# Shaping a minibinder against a fungal BTB domain protein

The target, a BTB domain-containing protein from leotiomyceta: MFQSNFKEAVTNEISFERDSPHALWRVLRYIYTGDYSEESSRALDTQGDDIELLKHPRVFALADMFCMEDLKSICCQKLKSQLQAHWISDTFPECIREVYLTSNSIDANPMRIAVVDTLVSHKALLKKPSFQELVRDGGDFAADLVLALSSGR

The starting binder, 89 residues long: SSKIVEELKKELKEVAKSGSKKKLKKIVEKVIEEIKKKKSSSSRNKKRKKQLIRVLERIAEKLDDNDPSFDLPFFILVVELILDIFAQL

Predicted structure:
Amino acid sequence: MFQSNFKEAVTNEISFERDSPHALWRVLRYIYTGDYSEESSRALDTQGDDIELLKHPRVFALADMFCMEDLKSICCQKLKSQLQAHWISDTFPECIREVYLTSNSIDANPMRIAVVDTLVSHKALLKKPSFQELVRDGGDFAADLVLALSSGR
Amino acid sequence: SSKIVEELKKELKEVAKSGSKKKLKKIVEKVIEEIKKKKSSSSRNKKRKKQLIRVLERIAEKLDDNDPSFDLPFFILVVELILDIFAQL
Repeated sequence: MFQSNFKEAVTNEISFERDSPHALWRVLRYIYTGDYSEESSRALDTQGDDIELLKHPRVFALADMFCMEDLKSICCQKLKSQLQAHWISDTFPECIREVYLTSNSIDANPMRIAVVDTLVSHKALLKKPSFQELVRDGGDFAADLVLALSSGR
Repeated sequence: SSKIVEELKKELKEVAKSGSKKKLKKIVEKVIEEIKKKKSSSSRNKKRKKQLIRVLERIAEKLDDNDPSFDLPFFILVVELILDIFAQL
């Protein structure tokens, strides 16, 4: 019932310009069960929005929008765990872009800390063109990375 | 109950056709009121109600902000799915 109503809305070609249907589904699962998982929804598998390392950042963005502080904390824990296992994923540069696009630089953002710490722990990634492009784009990510490296790591 | 949920879903369909943010805000306020009226016998359902109300309150605030980037179809979907959860409480 819950999934079939969600699938009906999506299959009627409603366009979601900035929001992920899987992320919304995970927020609502969290409300209903108290947690969410990385498992993709079969009802949503044709949407193409459920990119490996973007799952938790996109849930975090909705949690922040809805002021759900406990869910934001869960997202950060899950991203840290996912990055420990999957830092080599080709979706990591996009994960960094998503984290910095959807977060506020004024607050010490634990999502930003998680991605920067992972990159500092795996500096060889900076030899890849995709990460070099991120650094050359500059902004808060580049500043955070430089400051993290300069702290004696 | 299910009758009020069906009435509110019909109102949501009219908002999807008209694109009226004012009508969506009125529906959001009605859903909040209905969730507050529902008696809950479990602490889990009390937590679910609080979370649903908080999501709805944020939607109402975003409607007040008159943000031109407001994704109306997405938030209609959010409200519809909240009604589905509420119907199961």

The site is largely helical and hydrophobic. Binder helix 3 lies against target Ile31, Tyr32, Phe66 and Cys67, with arginines hydrogen-bonding to the target backbone, while helix 4 covers target Leu24 and Leu28. All structures and outcomes here are computed rather than measured, so real binding may differ.

Each mutant carries substitutions in the binder and is compared with its parent, the best design up to that point.

## 1. P73F

In which direction does P73F shift affinity for the target? Sharply downward, the prediction says. Binder Pro73, in helix 4, has no stable target contact, yet with phenylalanine there the binder cannot be placed reliably. Lost contacts do not explain this; proline may help shape the start of the helix.

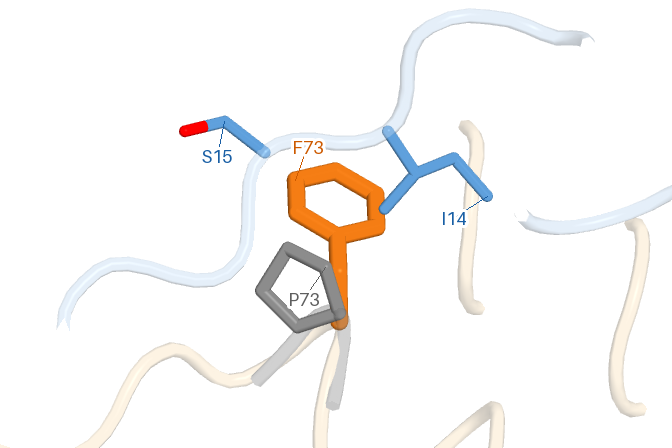
P73F overlaid on the parent's pose, with the old side chain gray, the new one orange, and target Ile14 and Ser15 blue. In every panel, a dashed line is a polar contact in that particular model; the description keeps to bonds found in a majority of the models.

## 2. L77A

Does L77A cost anything in binding? No, it brings a large predicted gain. Binder Leu77 rests against target Leu24, whereas alanine meets target Trp25. The binder repositions, and its Val78 and Leu81 also reach Trp25. The smaller side chain plausibly lets helix 4 settle against the broad indole ring. This mutant becomes the parent.

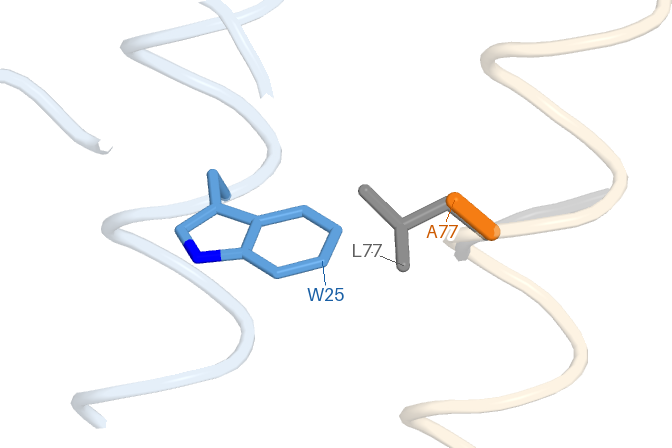
L77A beside target Trp25, with the old binder overlaid on the new pose.

## 3. N66G, F74V and A77P

Do N66G, F74V and A77P together weaken or strengthen the association? They are predicted to weaken it. Binder Phe74 touches target Pro21, Leu24, Trp25 and Leu44, while valine reaches only Pro21 and Gln47. Proline at binder position 77 trades target Trp25 for Ala43 and Leu44, and binder Val78 also leaves Trp25. Binder position 66 has no lasting contact either way. Uncovering the tryptophan is a likely cause, though no single substitution can be blamed.

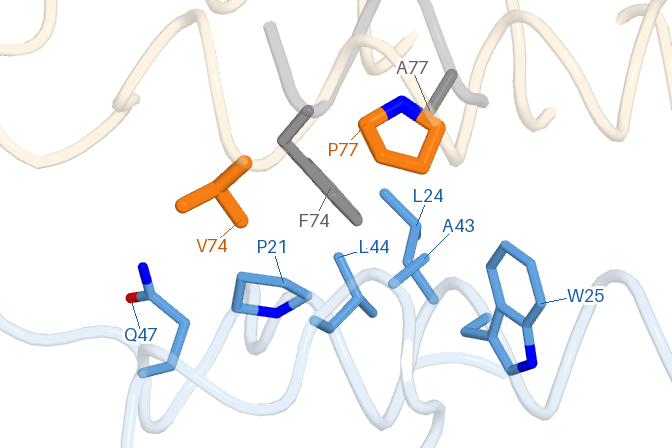
F74V and A77P among target Pro21, Leu24, Trp25, Ala43, Leu44 and Gln47.

## 4. K47H

Which way does K47H move affinity? Predicted affinity drops steeply. Binder Lys47, in helix 3, forms a salt bridge with target Asp70, but histidine finds no regular partner. The binder shifts, and its Ala77 and Val78 lose target Trp25. Whether or not the bridge itself matters, this position may prefer a long, positive side chain to a shorter, mostly neutral ring.

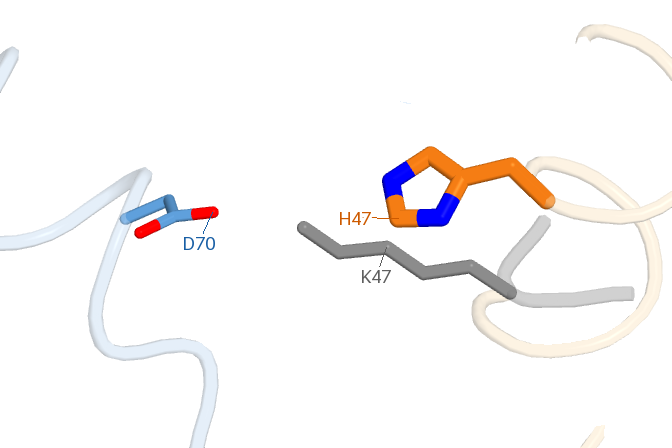
K47H with target Asp70.

## 5. K47N, R54F and F74Y

Is there a binding cost to K47N, R54F and F74Y? Yes, modelled binding declines. Binder Asn47 lacks the bridge to target Asp70. Binder Arg54 lies against target Phe66 and hydrogen-bonds to its backbone, whereas phenylalanine only grazes it. Binder Tyr74 adds a hydrogen bond to the backbone of target Pro21 but gives up Trp25, and binder Arg58 exchanges target Met65 for Phe16. The losses seem to outweigh the new bond, although the substitutions cannot be judged separately.

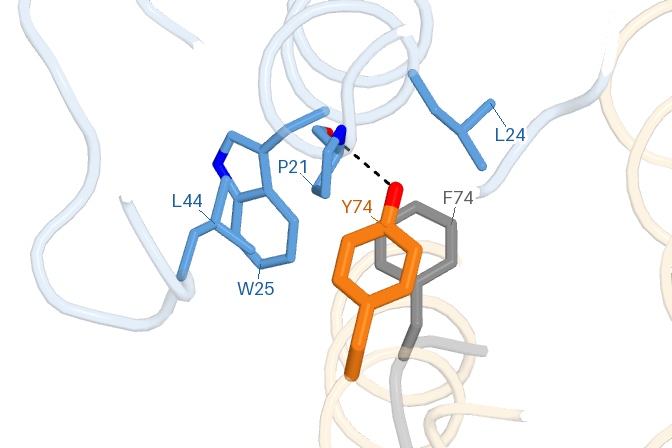
F74Y with target Pro21, Leu24, Trp25 and Leu44.

## 6. K62Q

Does K62Q loosen or tighten the association? Neither, by the prediction. Binder Lys62, in helix 3, pairs with target Glu17, while glutamine merely brushes target Asp19. Binder Arg58 also picks up target Phe16. The salt bridge appears dispensable, as ion pairs often are when water competes for them. The parent keeps its lysine.

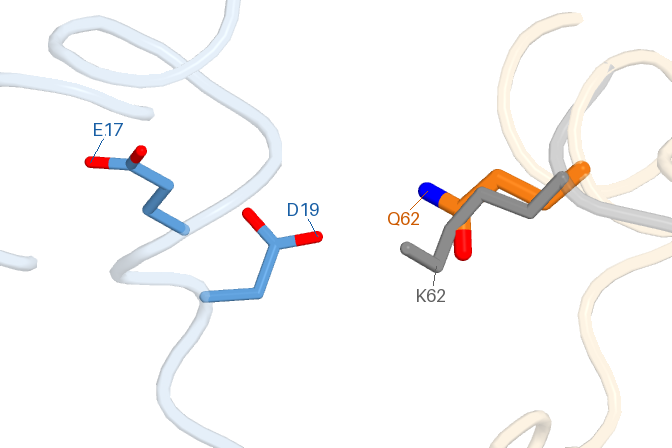
K62Q near target Glu17 and Asp19.

## 7. V55W

Where does V55W take affinity? Far lower, as computed. Binder Val55, in helix 3, sits against target Phe66, and the tryptophan mutant has no dependable docking arrangement. The likely reason is size: a hydrophobic spot that suits compact valine may have no room for an indole.

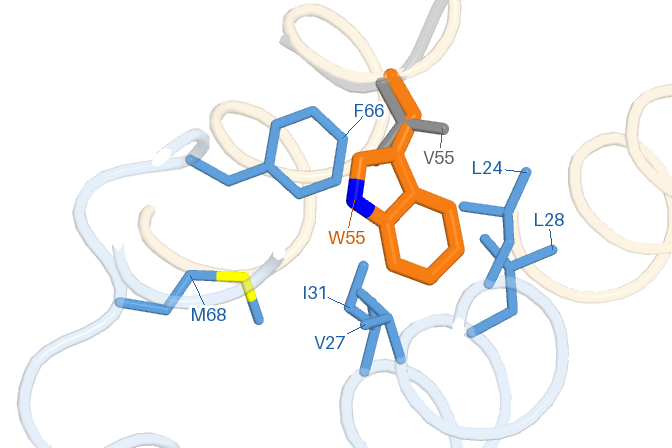
V55W overlaid on the parent's pose, among target Leu24, Val27, Leu28, Ile31, Phe66 and Met68.

## 8. D67S

Does D67S sacrifice any binding? Yes, the expected loss is large. Binder Asp67, in the loop between helices 3 and 4, lies near target Glu17, so removing its charge might seem helpful. Serine makes no persistent contact, however, and binder Ala77, Val78 and Leu81 all lose target Trp25. The local contacts do not account for this; perhaps aspartate supports a loop shape that positions helix 4.

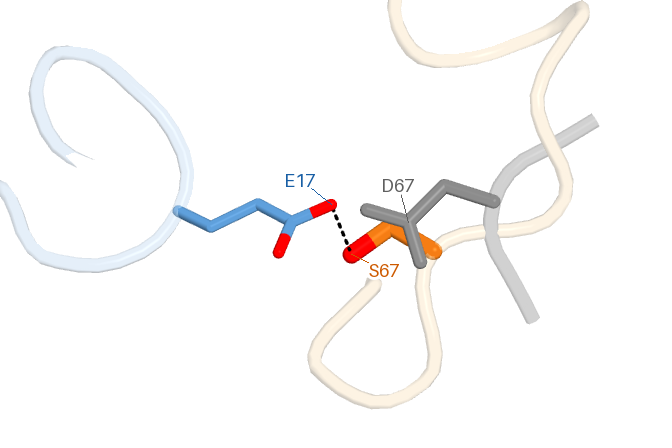
D67S with target Glu17.

## 9. R58L

Does R58L make the association weaker or stronger? Much weaker, in the model. Binder Arg58, in helix 3, spans target Met65 and Phe66. Leucine retains only Phe66, and a new contact between binder Lys62 and target Phe16 does not compensate. Leucine may be too short, and it offers no polar group to the target's nearby acidic residues.

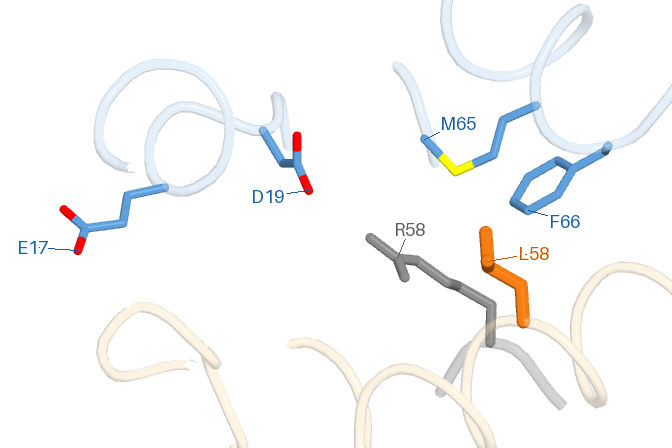
R58L with target Glu17, Asp19, Met65 and Phe66.

## 10. R54L, V55T and F74Y

In which direction do R54L, V55T and F74Y push affinity? Predicted affinity falls a long way. In the parent, Arg54 and Val55 hold target Phe66, and Phe74 covers the patch around target Leu24. The mutant yields no trustworthy placement. Leucine cannot make arginine's side-chain hydrogen bond, while threonine and tyrosine bring hydroxyls to hydrophobic contacts, so any of them could contribute.

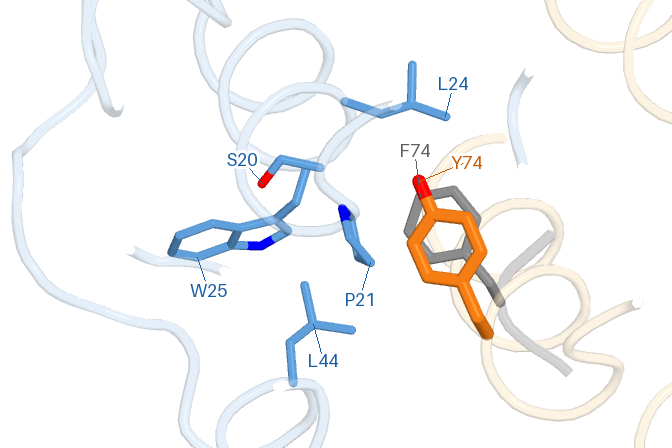
F74Y with target Ser20, Pro21, Leu24, Trp25 and Leu44.

## 11. K49L, R58Y and S69A

Do K49L, R58Y and S69A cost any binding? No, predicted binding improves. Binder Tyr58 keeps arginine's contacts with target Met65 and Phe66 and adds a hydrogen bond to target Asp19. A ring tipped with a hydroxyl suits this border between hydrophobic and acidic surface. Binder positions 49 and 69 have no sustained contact before or after, so tyrosine offers the visible explanation, but its effect is not isolated. All three substitutions pass into the new parent.

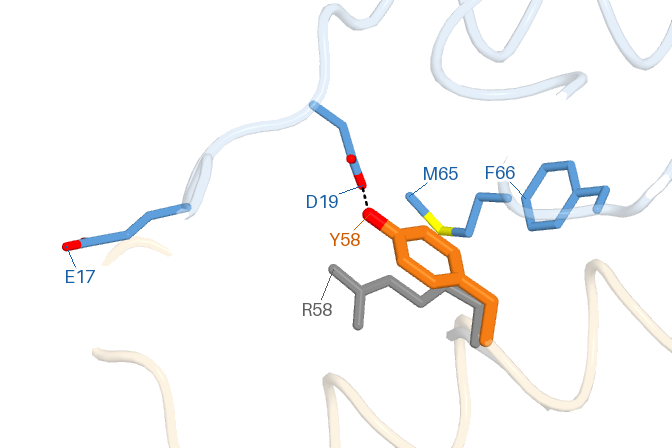
R58Y with target Glu17, Asp19, Met65 and Phe66.

## 12. Q88N

Does Q88N weaken or strengthen the complex? Its computed strength hardly changes. Binder Gln88, near the end of helix 4, leans on target Tyr32, and the shorter asparagine does the same. Either amide seems adequate, and the parent retains glutamine.

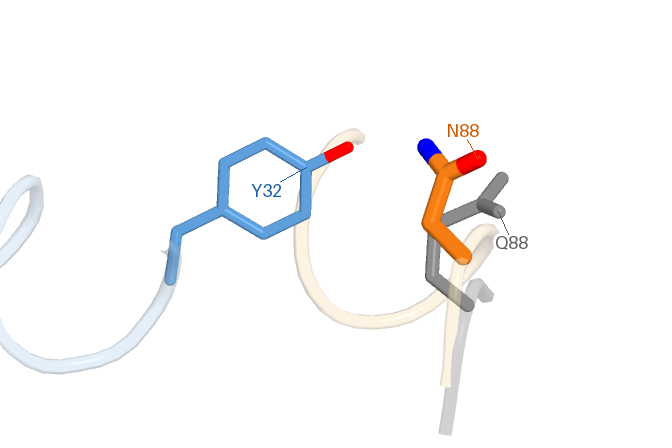
Q88N beside target Tyr32.

## 13. D71L, L81V and I85Y

How do D71L, L81V and I85Y shift affinity? It is expected to drop greatly. Binder Asp71, in the loop, hydrogen-bonds to target Gln47, whereas leucine only skims target Asp19. Shortening binder Leu81 to valine keeps target Trp25 but loses Leu28, and binder Val78 slips off Trp25. Binder Tyr85 preserves isoleucine's contacts with target Leu28 and Tyr32, and binder Gln88 gains a hydrogen bond to Tyr32. Thinner packing and the missing loop bond may both matter, in unknown shares.

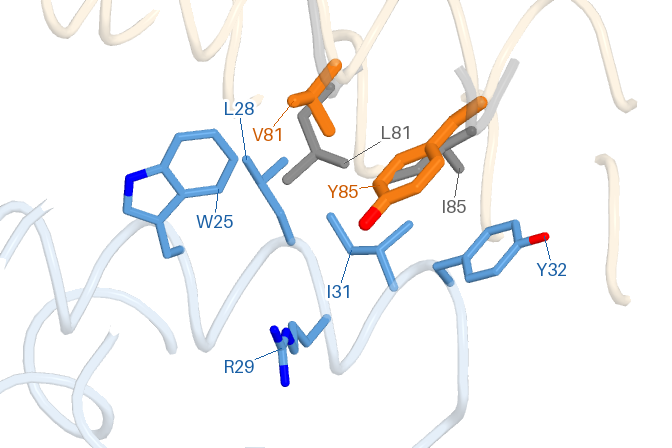
I85Y and L81V with target Trp25, Leu28, Arg29, Ile31 and Tyr32.

## 14. K47R

Does K47R carry a price in binding? No, modelled binding holds about level. Arginine lacks binder Lys47's bridge to target Asp70 and has no consistent partner, while binder Phe74 gains contact with target Trp25. Set beside K47H, this suggests that charge or length matters more than that particular ion pair. The parent stays as it is.

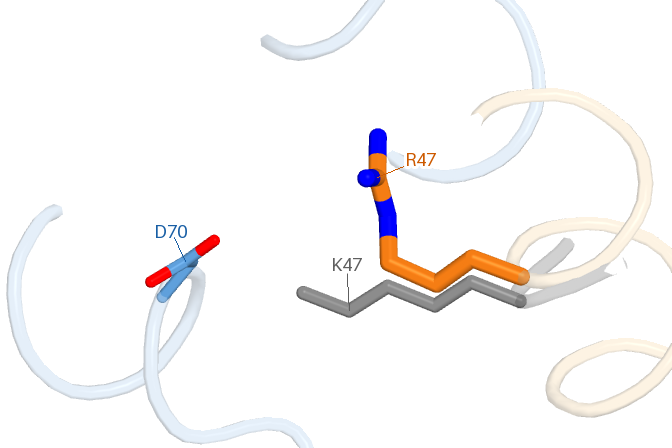
K47R with target Asp70.

## 15. R54L, V55I and V78L

Do R54L, V55I and V78L loosen or tighten the association? They are predicted to loosen it severely. Binder Leu54 touches target Phe6 and Phe66 but lacks arginine's hydrogen bond to the Phe66 backbone. The larger residues at binder positions 55 and 78 keep their target partners: Leu28 and Phe66 for the former, Leu24, Trp25 and Leu28 for the latter.

The binder moves, however. Its Arg48 loses a bond to the backbone of target Tyr32, its Gln51 leaves target Ile31, its Tyr58 reaches target Leu24, and its Asp67 approaches the like-charged target Asp19. Added bulk, the lost Arg54 bond or both may displace helix 3.

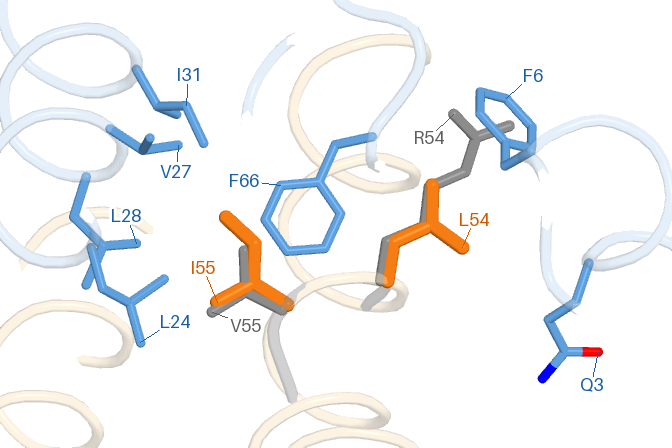
V55I and R54L near target Phe6, Leu28, Ile31 and Phe66, with the old binder overlaid on the new pose.

## What does this target want from a binder?

The best design is mutant 11, which carries K49L, R58Y, S69A and L77A. It is predicted to bind far better than the start, with a confidently modelled interface.

Its sequence: SSKIVEELKKELKEVAKSGSKKKLKKIVEKVIEEIKKKKSSSSRNKKRLKQLIRVLEYIAEKLDDNDPAFDLPFFIAVVELILDIFAQL

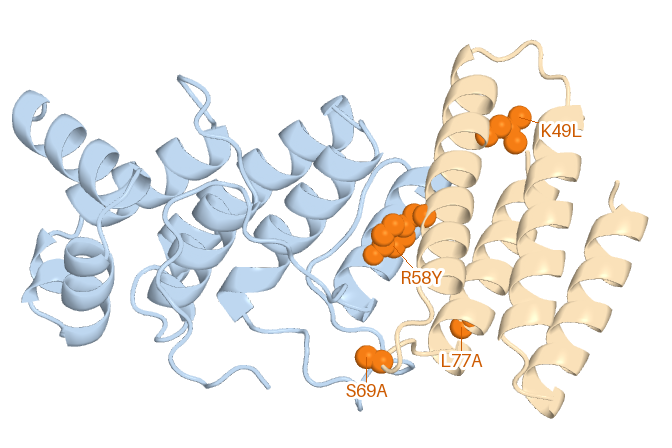
The final complex, with the target pale blue, the binder pale orange and the side chains changed from the start as orange spheres.

The predictions favor a closely fitted hydrophobic face on binder helix 4. Small Ala77, the clearest single gain, sits against target Trp25, while binder Phe74, Val78, Leu81, Ile82 and Ile85 cover the surface from target Pro21 to Tyr32.

On helix 3, they favor compact Val55, arginines at 48 and 54 that bond to the target backbone, and a long, positive residue at 47. Binder position 58 appears to need both reach and a polar tip, which tyrosine supplies. Binder positions 62 and 88 tolerate the modest polar substitutions tried.

The predictions argue against a bulky residue at binder position 55, leucine at 58, and combinations that remove binder Arg54 or pull helix 4 off target Trp25. They also favor keeping binder Asp67 and Pro73, even though neither shows a favorable target contact.